# Changing a minibinder against bacterial riboflavin synthase

The starting design was a helical minibinder of 71 residues, directed at bacterial riboflavin synthase, the enzyme that catalyses the last step in making vitamin B2.

Target sequence: MFSGIVFDLAKVKSVRSKGGLKILEIRLNKNIKNPEKGMSIAVNGVCLTASLIKNAREFHADVTAETMKKSTLSEIRAGSPVNVEFPVQPHGFLSGHIVQGHVDCTGIIKDVKKENGNVIITAGYPQEFARYIIEKGSVCVDGISLTAFDVKKNAFSVSVIPETLNSTGVKFYKNGSKVNLEFDIIGKYIERQLKADNGEIK

Starting binder sequence: MSLKERRKARFEIIYRLVSKERYKQIKKYFKEEVKKVIESDDGDDDDDYEFLTEEEYLELLMKVVKKVIKQ

The two are predicted to dock like this:
């Protein structure tokens, strides 16, 4: 479980394919927090399993075919900047919101505008997800917990303060940039309960 | 954004996805469950919720949602 507060803006050192998996080697600027083989790590908001802790600042993570279909990780290359977050300790939440690291879809940046030191980002998203996002609600963009405003059926805006801008991949966003989107858990949970009540599997 | 605002937005998502009757039941039962956990005899909805972590808040809310929908 994550909070959507990025720990480090890391870099992909290499990308390999093995047995239908994509394997990312990622290098951080900071030491890996509580390193353990098999730990979960959020990479641009995607929860991945660390298959190898190579050293204090490098790990390998496997990306499944399903994860590649739902996320921007299918397009990751050596040299790509990535937001990294380690799992939140129990009772350790101080800010952000609850983020699973289960990306719902990709979005596309439609506009980037500077306003008084902040940056206003407008992102487009598929309309079938409109029911999960509302004005002043939380949304996770590339693993960053943000507050949505000017919410439309197919787009929303977020305001990014300088600290977040400088410490995350947001500084590289331009029109046409693809981003990972995860919407609030409660809407997805409710629909799962409604489907279980109707006898649907899963 | 404030904790209160985030929690209000989450109830707006619930309102959108369930019937009006289920929404009222969720609000009622959630208030009752929070009161049990906090041991408060003050019925002010806004103040009672501030003592919960986000994990505790979501666990109680999900429990109530499941109960109401399962009925």
């Amino acid at each position: 479980m994550f909070s959507g507060i990025v720990f480090d803006l890391a870099k992909v050192k290499s990308v390999r394919s093995k047995g239908g998996l994509k394997i990312l080697e990622i290098r951080l600027n900071k030491n890996i927090k509580n390193p353990e083989k098999g730990m979960s790590i959020a990479v641009n908001g995607v929860c991945l399993t660390a298959s190898l802790i190579k050293n204090a600042r490098e790990f390998h993570a496997d990306v499944t075919a399903e994860t590649m279909k739902k996320s921007t990780l299918s397009e990751i290359r050596a040299g790509s900047p990535v937001n990294v977050e380690f799992p939140v300790q129990p009772h350790g939440f101080l800010s952000g919101h609850i983020v699973q690291g289960h990306v719902d879809c990709t979005g596309i940046i439609k506009d980037v505008k500077k306003e008084n030191g902040n940056v206003i980002i407008t992102a487009g998203y598929p309309q079938e997800f409109a029911r999960y996002i509302i004005e002043k609600g939380s949304v996770c963009v590339d693993g960053i917990s943000l507050t949505a405003f000017d919410v439309k059926k197919n787009a929303f805006s977020v305001s990014v303060i300088p600290e977040t801008l400088n410490s995350t991949g947001v500084k590289f966003y331009k029109n046409g940039s693809k981003v990972n989107l995860e919407f609030d858990i409660i809407g997805k949970y409710i629909e799962r309960q409604l489907k279980a009540d109707n006898g649907e599997i899963k | 954004m404030s904790l209160k605002e985030r929690r209000k937005a989450r109830f707006e998502i619930i309102y959108r996805l369930v019937s009006k009757e289920r929404y009222k039941q969720i609000k009622k039962y959630f208030k009752e469950e929070v009161k049990k956990v906090i041991e408060s005899d003050d019925g002010d909805d806004d103040d009672d919720y501030e003592f919960l972590t986000e994990e505790e808040y979501l666990e109680l809310l999900m429990k109530v949602v499941k109960k109401v929908i399962k009925q």

All structures and statements about binding here came from computation, and none from experiment.

The binder laid its first and fourth helices against the target, mainly around a target helix bearing Ile185, Ile186, Tyr189 and Ile190. Ile13, Ile14 and Leu17 met this hydrophobic surface from the binder's first helix, while Leu58, Leu61, Met62, Val65 and Ile69 followed the target helix from the fourth.

Three arginines on the binder's first helix added polar contacts. Arg6 hydrogen-bonded to the backbone of target Gly96, Arg10 formed a salt bridge with target Asp184, and Arg16 hydrogen-bonded to the backbone of target Ala130, Arg131 and Ile133. Each variant below was made from the best design up to that point, called the parent, and compared with it.

## Leucine in place of Ile13

With leucine in place of Ile13, in the binder's first helix, predicted binding was stronger. Isoleucine had rested against target Ile134 and Ile186, whereas leucine met Tyr132, Asp184 and Gly187. Binder Glu12 also lost its packing against target Ile134.

The two side chains are the same size, but leucine branches one carbon farther from the backbone, and that shape probably fitted this site better. The change was carried forward.

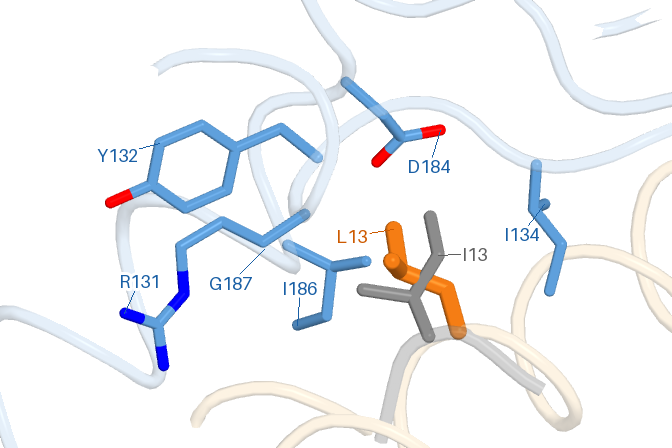
Leucine (orange) in place of binder Ile13 (gray), with target residues in blue, including Tyr132, Ile134, Asp184 and Gly187. Throughout, dashed lines are the polar contacts of just the one model drawn; the description keeps to bonds found in a majority of the models.

## Histidine in place of Arg22

Histidine in place of Arg22, in the binder's second helix, left predicted binding about the same. Arginine had formed a salt bridge with target Asp197, and the shorter, mostly neutral histidine found no lasting contact. The bridge apparently added little, as is common when water competes for the charges. The parent kept Arg22.

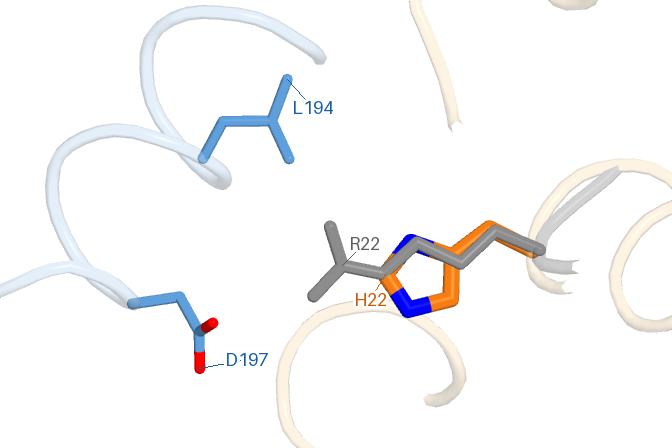
Histidine in place of binder Arg22, with target Leu194 and Asp197.

## Methionine in place of Ile14

The modelled interaction got weaker with methionine in place of Ile14 in the first helix. Both side chains lay against target Ile186 and Ile190, so the contacts alone did not explain the loss. Flexible methionine may have cost more to hold still than a compact, branched residue. Isoleucine stayed.

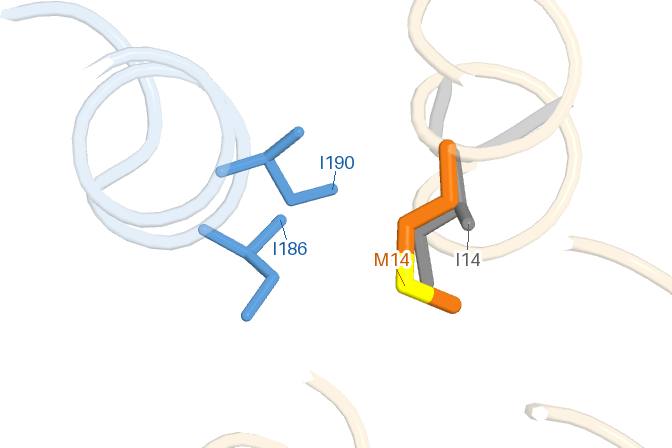
Methionine in place of binder Ile14, with target Ile186 and Ile190.

## Glycine, methionine, alanine and tyrosine at 10, 16, 55 and 62

This variant put glycine in place of Arg10, methionine in place of Arg16, alanine in place of Glu55 and tyrosine in place of Met62, and predicted binding was far weaker. The binder could not be placed reliably, so its new contacts were unknown.

In the parent, the two arginines had supplied a salt bridge and backbone hydrogen bonds, Glu55 had touched target Met1, and Met62 had packed against target Ile185 and Tyr189. Losing both arginines was a plausible cause, but no single change could be blamed, and none was kept.

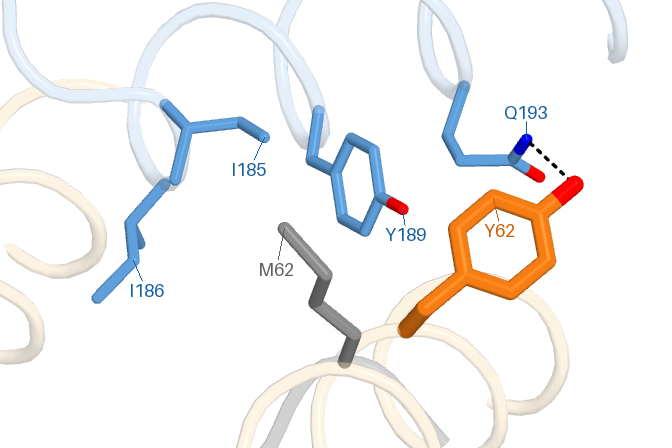
Tyrosine in place of binder Met62, with target Ile185, Ile186, Tyr189 and Gln193.

## Lysine in place of Arg16

Lysine in place of Arg16 made little difference to the modelled interaction. It kept the hydrogen bonds to the backbone of target Ala130 and Ile133 and still lay against Arg131, but lost the bond to Arg131 and the packing against Ile134. Elsewhere, binder Val65 gained contact with target Ile190.

Backbone carbonyl oxygens welcome positively charged hydrogen-bond donors, which may be why lysine could stand in. With no clear gain, the parent retained arginine.

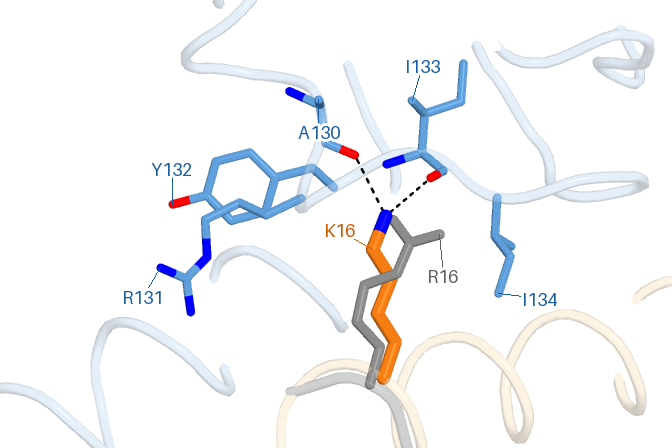
Lysine in place of binder Arg16, with the target stretch from Ala130 to Ile134.

## Lysine at 10, tyrosines at 54 and 55, and methionine at 66

With lysine in place of Arg10, tyrosines in place of Glu54 and Glu55, and methionine in place of Lys66, the modelled interaction got much weaker. Lys10 preserved the salt bridge to target Asp184 but not arginine's packing against Ile186.

In the fourth helix, position 54 left target Leu94 and only grazed Gly96, His97 and Ser138. Position 55 moved from target Met1 to Phe93, and position 66 from target Gln193 to Tyr189. Binder Met62 and Val65 also changed partners, and Met62 lost its backbone hydrogen bond to target Tyr189. This suggested that the helix sat differently, although the responsible change was not isolated. The variant was set aside.

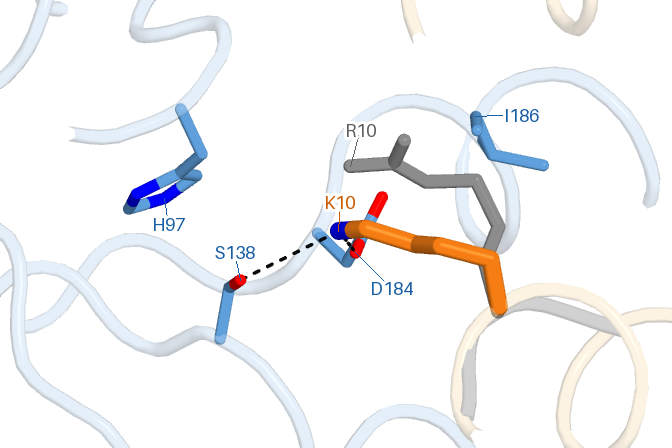
Lysine in place of binder Arg10, with target His97, Ser138, Asp184 and Ile186.

## Isoleucine in place of Arg16

Predicted binding was far weaker with isoleucine in place of Arg16. Isoleucine still touched target Ile134, but the hydrogen bonds to the backbone of Ala130, Arg131 and Ile133 disappeared, as did the packing against Arg131. Set beside the tolerated lysine, this implied that the site needed a long side chain able to donate hydrogen bonds. Arginine remained.

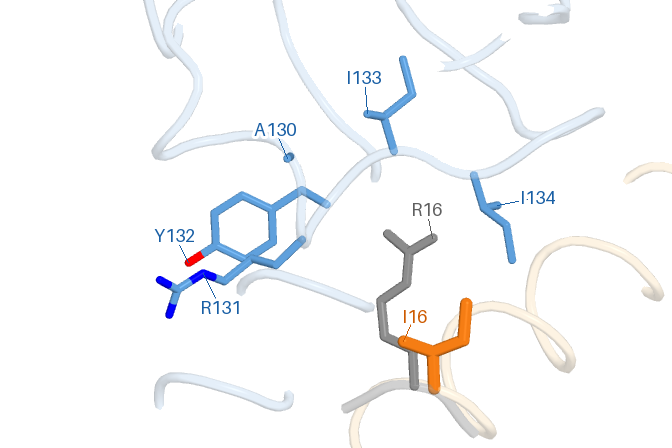
Isoleucine in place of binder Arg16, with target Ala130, Arg131, Ile133 and Ile134.

## Valine in place of Ile14

Valine in place of Ile14 left predicted binding essentially unchanged. One carbon smaller, it held on to target Ile190 but no longer reached Ile186, while binder Val65 picked up target Ile190. Valine shares isoleucine's branching next to the backbone, which could explain why it was tolerated where methionine was not. The change was not adopted.

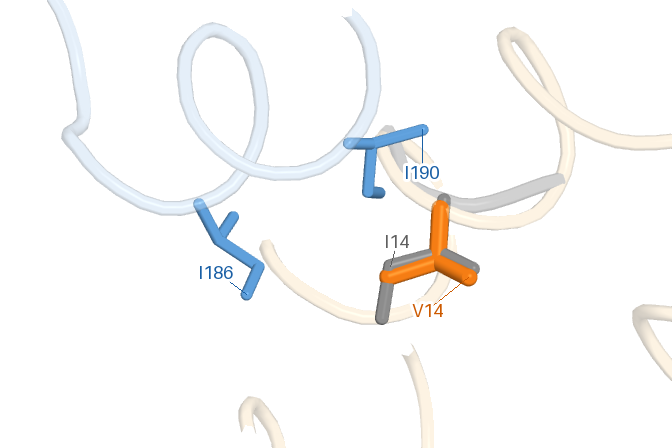
Valine in place of binder Ile14, with target Ile186 and Ile190.

## Tyrosine in place of Glu54

Tyrosine in place of Glu54, this time alone, made the modelled interaction much weaker. Glutamate had reached from the fourth helix to Leu94 in a target loop, and the variant gave no dependable bound arrangement to compare. A bulky ring may have been hard to accommodate there, or the lost charge may have mattered. Glu54 was retained.

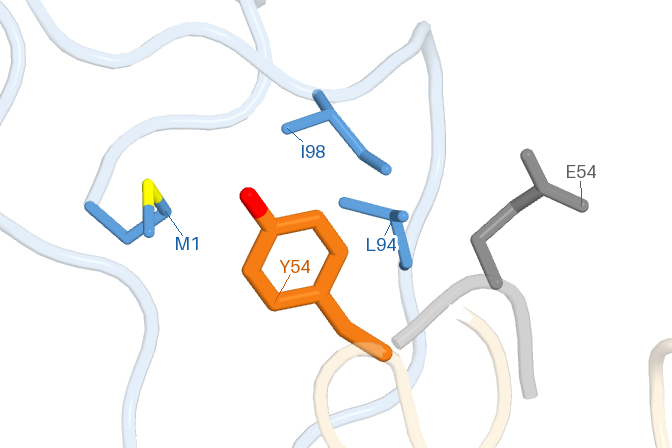
Tyrosine in place of binder Glu54, with target Met1, Leu94 and Ile98.

## Phenylalanine in place of Leu61

With phenylalanine in place of Leu61 in the fourth helix, predicted binding was far weaker. Leucine had packed against target Ile186, and the variant's position on the target was uncertain. Because binder Arg10 and Ile14 also surrounded that target residue, there was perhaps no room for a rigid ring, however hydrophobic. The parent kept leucine.

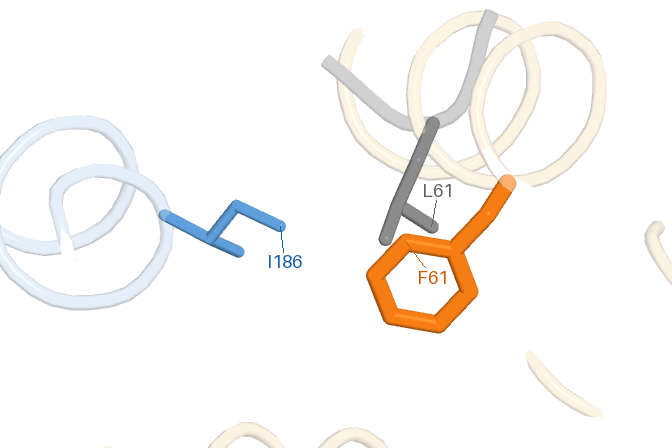
Phenylalanine in place of binder Leu61, with target Ile186.

## Valine, lysine, aspartate and serine at 14, 16, 54 and 58

Combining valine in place of Ile14, lysine in place of Arg16, aspartate in place of Glu54 and serine in place of Leu58 gave weaker predicted binding. Val14 and Lys16 made the same contacts as they had singly. Asp54 only brushed the target loop around Leu94, and Ser58 scarcely reached target Ile98, where leucine had packed against both Ile98 and Ile185.

Since the first two changes had been neutral alone, suspicion fell on the shortened side chains at 54 and 58, though a combined effect remained possible. Nothing was carried forward.

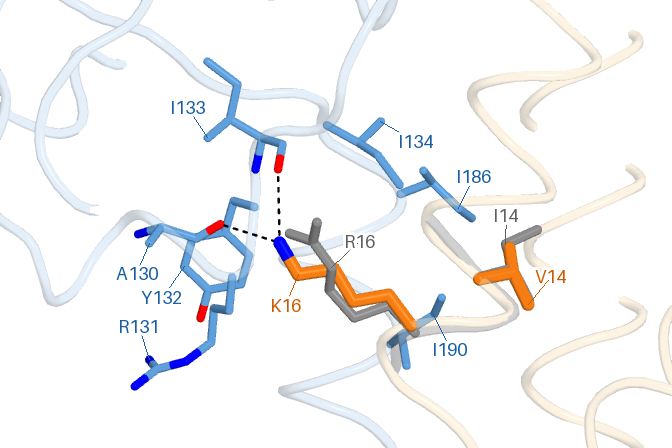
Lysine in place of binder Arg16 and valine in place of Ile14, with target Ala130 to Ile134, Ile186 and Ile190.

## Phenylalanine, histidine, alanine and asparagine at 6, 10, 12 and 16

The first helix received phenylalanine in place of Arg6, histidine in place of Arg10, alanine in place of Glu12 and asparagine in place of Arg16, and the modelled interaction got far weaker. No trustworthy placement emerged.

Glu12 had only skimmed target Ile134, but the arginines had tied the helix to target Gly96, Asp184 and the backbone around Arg131. Their joint removal seemed the likelier cause, and the parent stood.

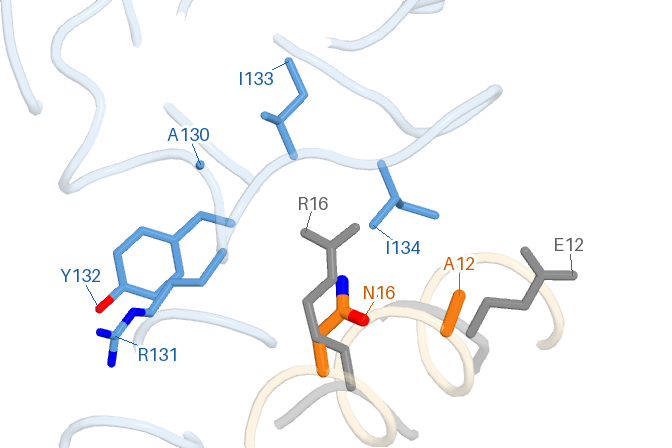
Asparagine in place of binder Arg16 and alanine in place of Glu12, with target Ala130 to Ile134.

## Histidine in place of Lys70

Histidine in place of Lys70, near the end of the fourth helix, made predicted binding stronger. Lysine had made no persistent contact. Histidine hydrogen-bonded to target Gln193 and packed against Gln193, Ala196 and Asp197.

Its compact, polar ring seemed to suit this more polar end of the target helix, extending the interface without giving up an existing contact. This variant became the parent.

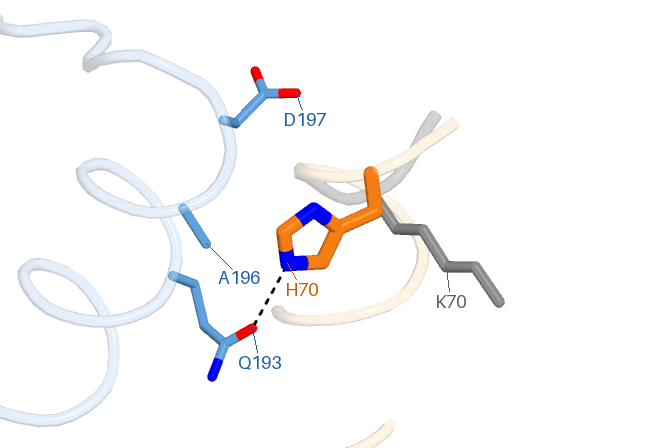
Histidine in place of binder Lys70, with target Gln193, Ala196 and Asp197.

## Arginine, histidine, methionine and glutamate at 9, 16, 58 and 69

With arginine in place of Ala9, histidine in place of Arg16, methionine in place of Leu58 and glutamate in place of Ile69, predicted binding was much weaker. The modelled complex was too uncertain for contacts to be read.

Ala9 had sat close to target Ile134, Lys136 and Gly137, and Leu58 against target Ile98 and Ile185, so either replacement could have disturbed the fit. Histidine probably lacked the reach of Arg16, and glutamate brought a negative charge where Ile69 had met target Leu194 and Asp197. These possibilities could not be separated, and all four changes were dropped.

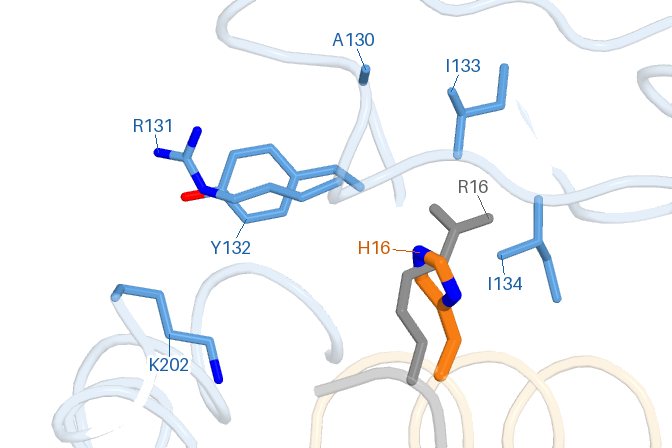
Histidine in place of binder Arg16, with target Ala130 to Ile134 and Lys202.

## Glutamine, phenylalanine, leucine and isoleucine at 1, 17, 55 and 65

With glutamine in place of Met1, phenylalanine in place of Leu17, leucine in place of Glu55 and isoleucine in place of Val65, the modelled interaction got stronger. Phe17 kept leucine's contacts with target Arg131, Gly187 and Ile190 and added Tyr132. Leu55 settled against target Ile98, which glutamate had only grazed, and Ile65 reached target Ile186 and Ile190 as well as Tyr189. Gln1 kept target Thr147 but lost Lys136.

Binder Ala9, Leu13 and Leu58 also gained contacts with target Lys136, Ile134 and Ile186, respectively. Fuller hydrophobic packing was the likely benefit, but the credit belonged to the set. All four changes passed into the new parent.

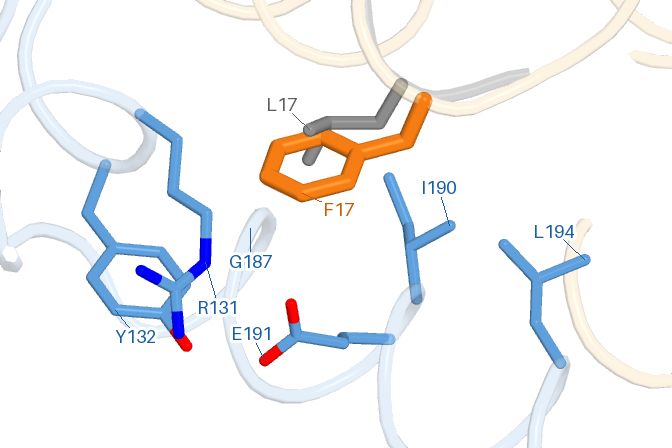
Phenylalanine in place of binder Leu17, with target residues including Arg131, Tyr132, Gly187 and Ile190.

## Phenylalanine in place of Arg16

Phenylalanine in place of Arg16 left predicted binding far weaker. The ring lay against target Arg131 but made none of the backbone hydrogen bonds and missed Ile134, while binder Leu13 lost target Asp184. As with isoleucine, nonpolar contact apparently could not replace a charged donor, and arginine was kept.

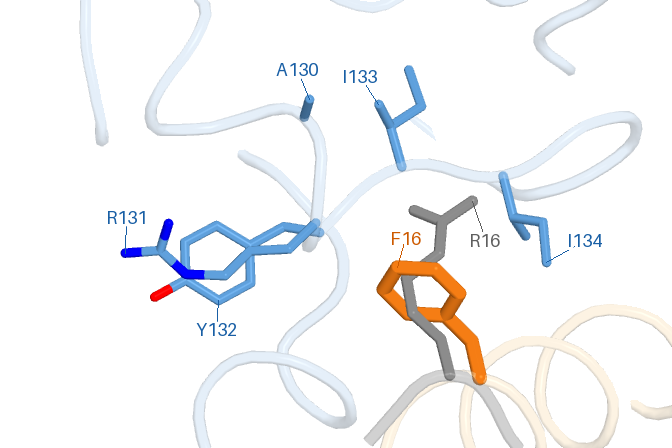
Phenylalanine in place of binder Arg16, with target Ala130 to Ile134.

## Threonine, histidine, methionine and tyrosine at 1, 6, 65 and 69

Threonine in place of Gln1, histidine in place of Arg6, methionine in place of Ile65 and tyrosine in place of Ile69 together made the modelled interaction much weaker. The binder found no convincing position on the target.

In the parent, Gln1 and Arg6 had engaged target Thr147 and Gly96, while the two isoleucines had lined the target helix from Ile186 to Asp197. Disturbing either region could have contributed, and the variant was discarded.

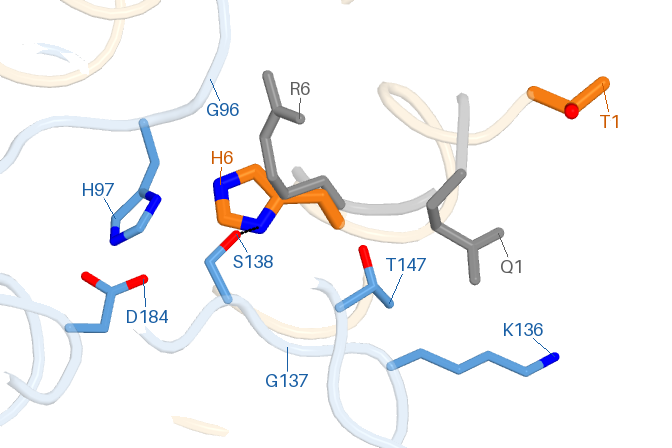
Histidine in place of binder Arg6 and threonine in place of Gln1, with target residues including Gly96, Lys136, Thr147 and Asp184.

## Phenylalanine in place of Glu54

Predicted binding was weaker with phenylalanine in place of Glu54. The new residue kept target Leu94 and Ile98, added Met1, Ser3, Val88 and His97, and formed a backbone-to-backbone hydrogen bond with Gly92. Binder Met62 also gained target Ile185.

However, binder Gln1 lost target Thr147, Leu55 lost target Ile98, and Arg22 lost its salt bridge to target Asp197. Accommodating the ring may have shifted the binder, so that more local contact came with a poorer overall fit. Glutamate stayed.

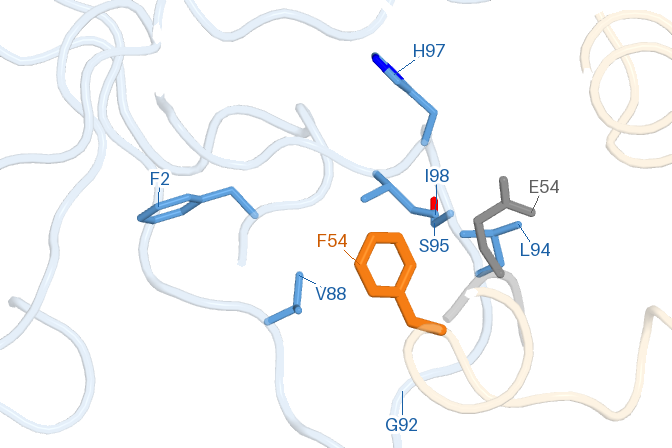
Phenylalanine in place of binder Glu54, with target residues including Val88, Gly92, Leu94, His97 and Ile98.

## The final design

The best design carried Gln1, Leu13, Phe17, Leu55, Ile65 and His70. Its predicted binding was far stronger than that of the starting design, and its interface was modelled with confidence.

Final binder sequence: QSLKERRKARFELIYRFVSKERYKQIKKYFKEEVKKVIESDDGDDDDDYEFLTELEYLELLMKVIKKVIHQ

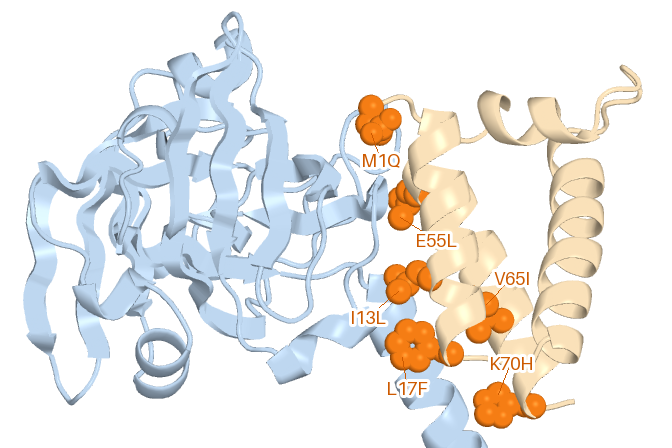
The whole final complex, with the target pale blue, the binder pale orange and the side chains that differ from the start as orange spheres.

## What this target wants from a binder

The predictions favored closely fitted hydrophobic side chains around target Ile185, Ile186, Tyr189 and Ile190, extending to Tyr132 and Ile98. On the binder, that meant leucine at 13 and 61, isoleucine or valine at 14, and, as part of one set, Phe17, Leu55 and Ile65. Binder Leu58, Met62 and Ile69 completed this surface, although none was changed alone.

Around that core, the predictions favored polar anchors. The clearest was arginine or lysine at binder position 16, bonding to the backbone of target Ala130 and Ile133. Histidine at 70 added a bond to target Gln193. Binder Arg6 and Arg10, facing target Gly96 and Asp184, looked worth keeping, though only combined changes tested them, while the Arg22 salt bridge appeared dispensable.

The predictions disfavored nonpolar residues at binder position 16, aromatic rings at 54 or 61, and methionine at 14. Larger side chains appeared useful only where they extended the packing and left the polar anchors in place.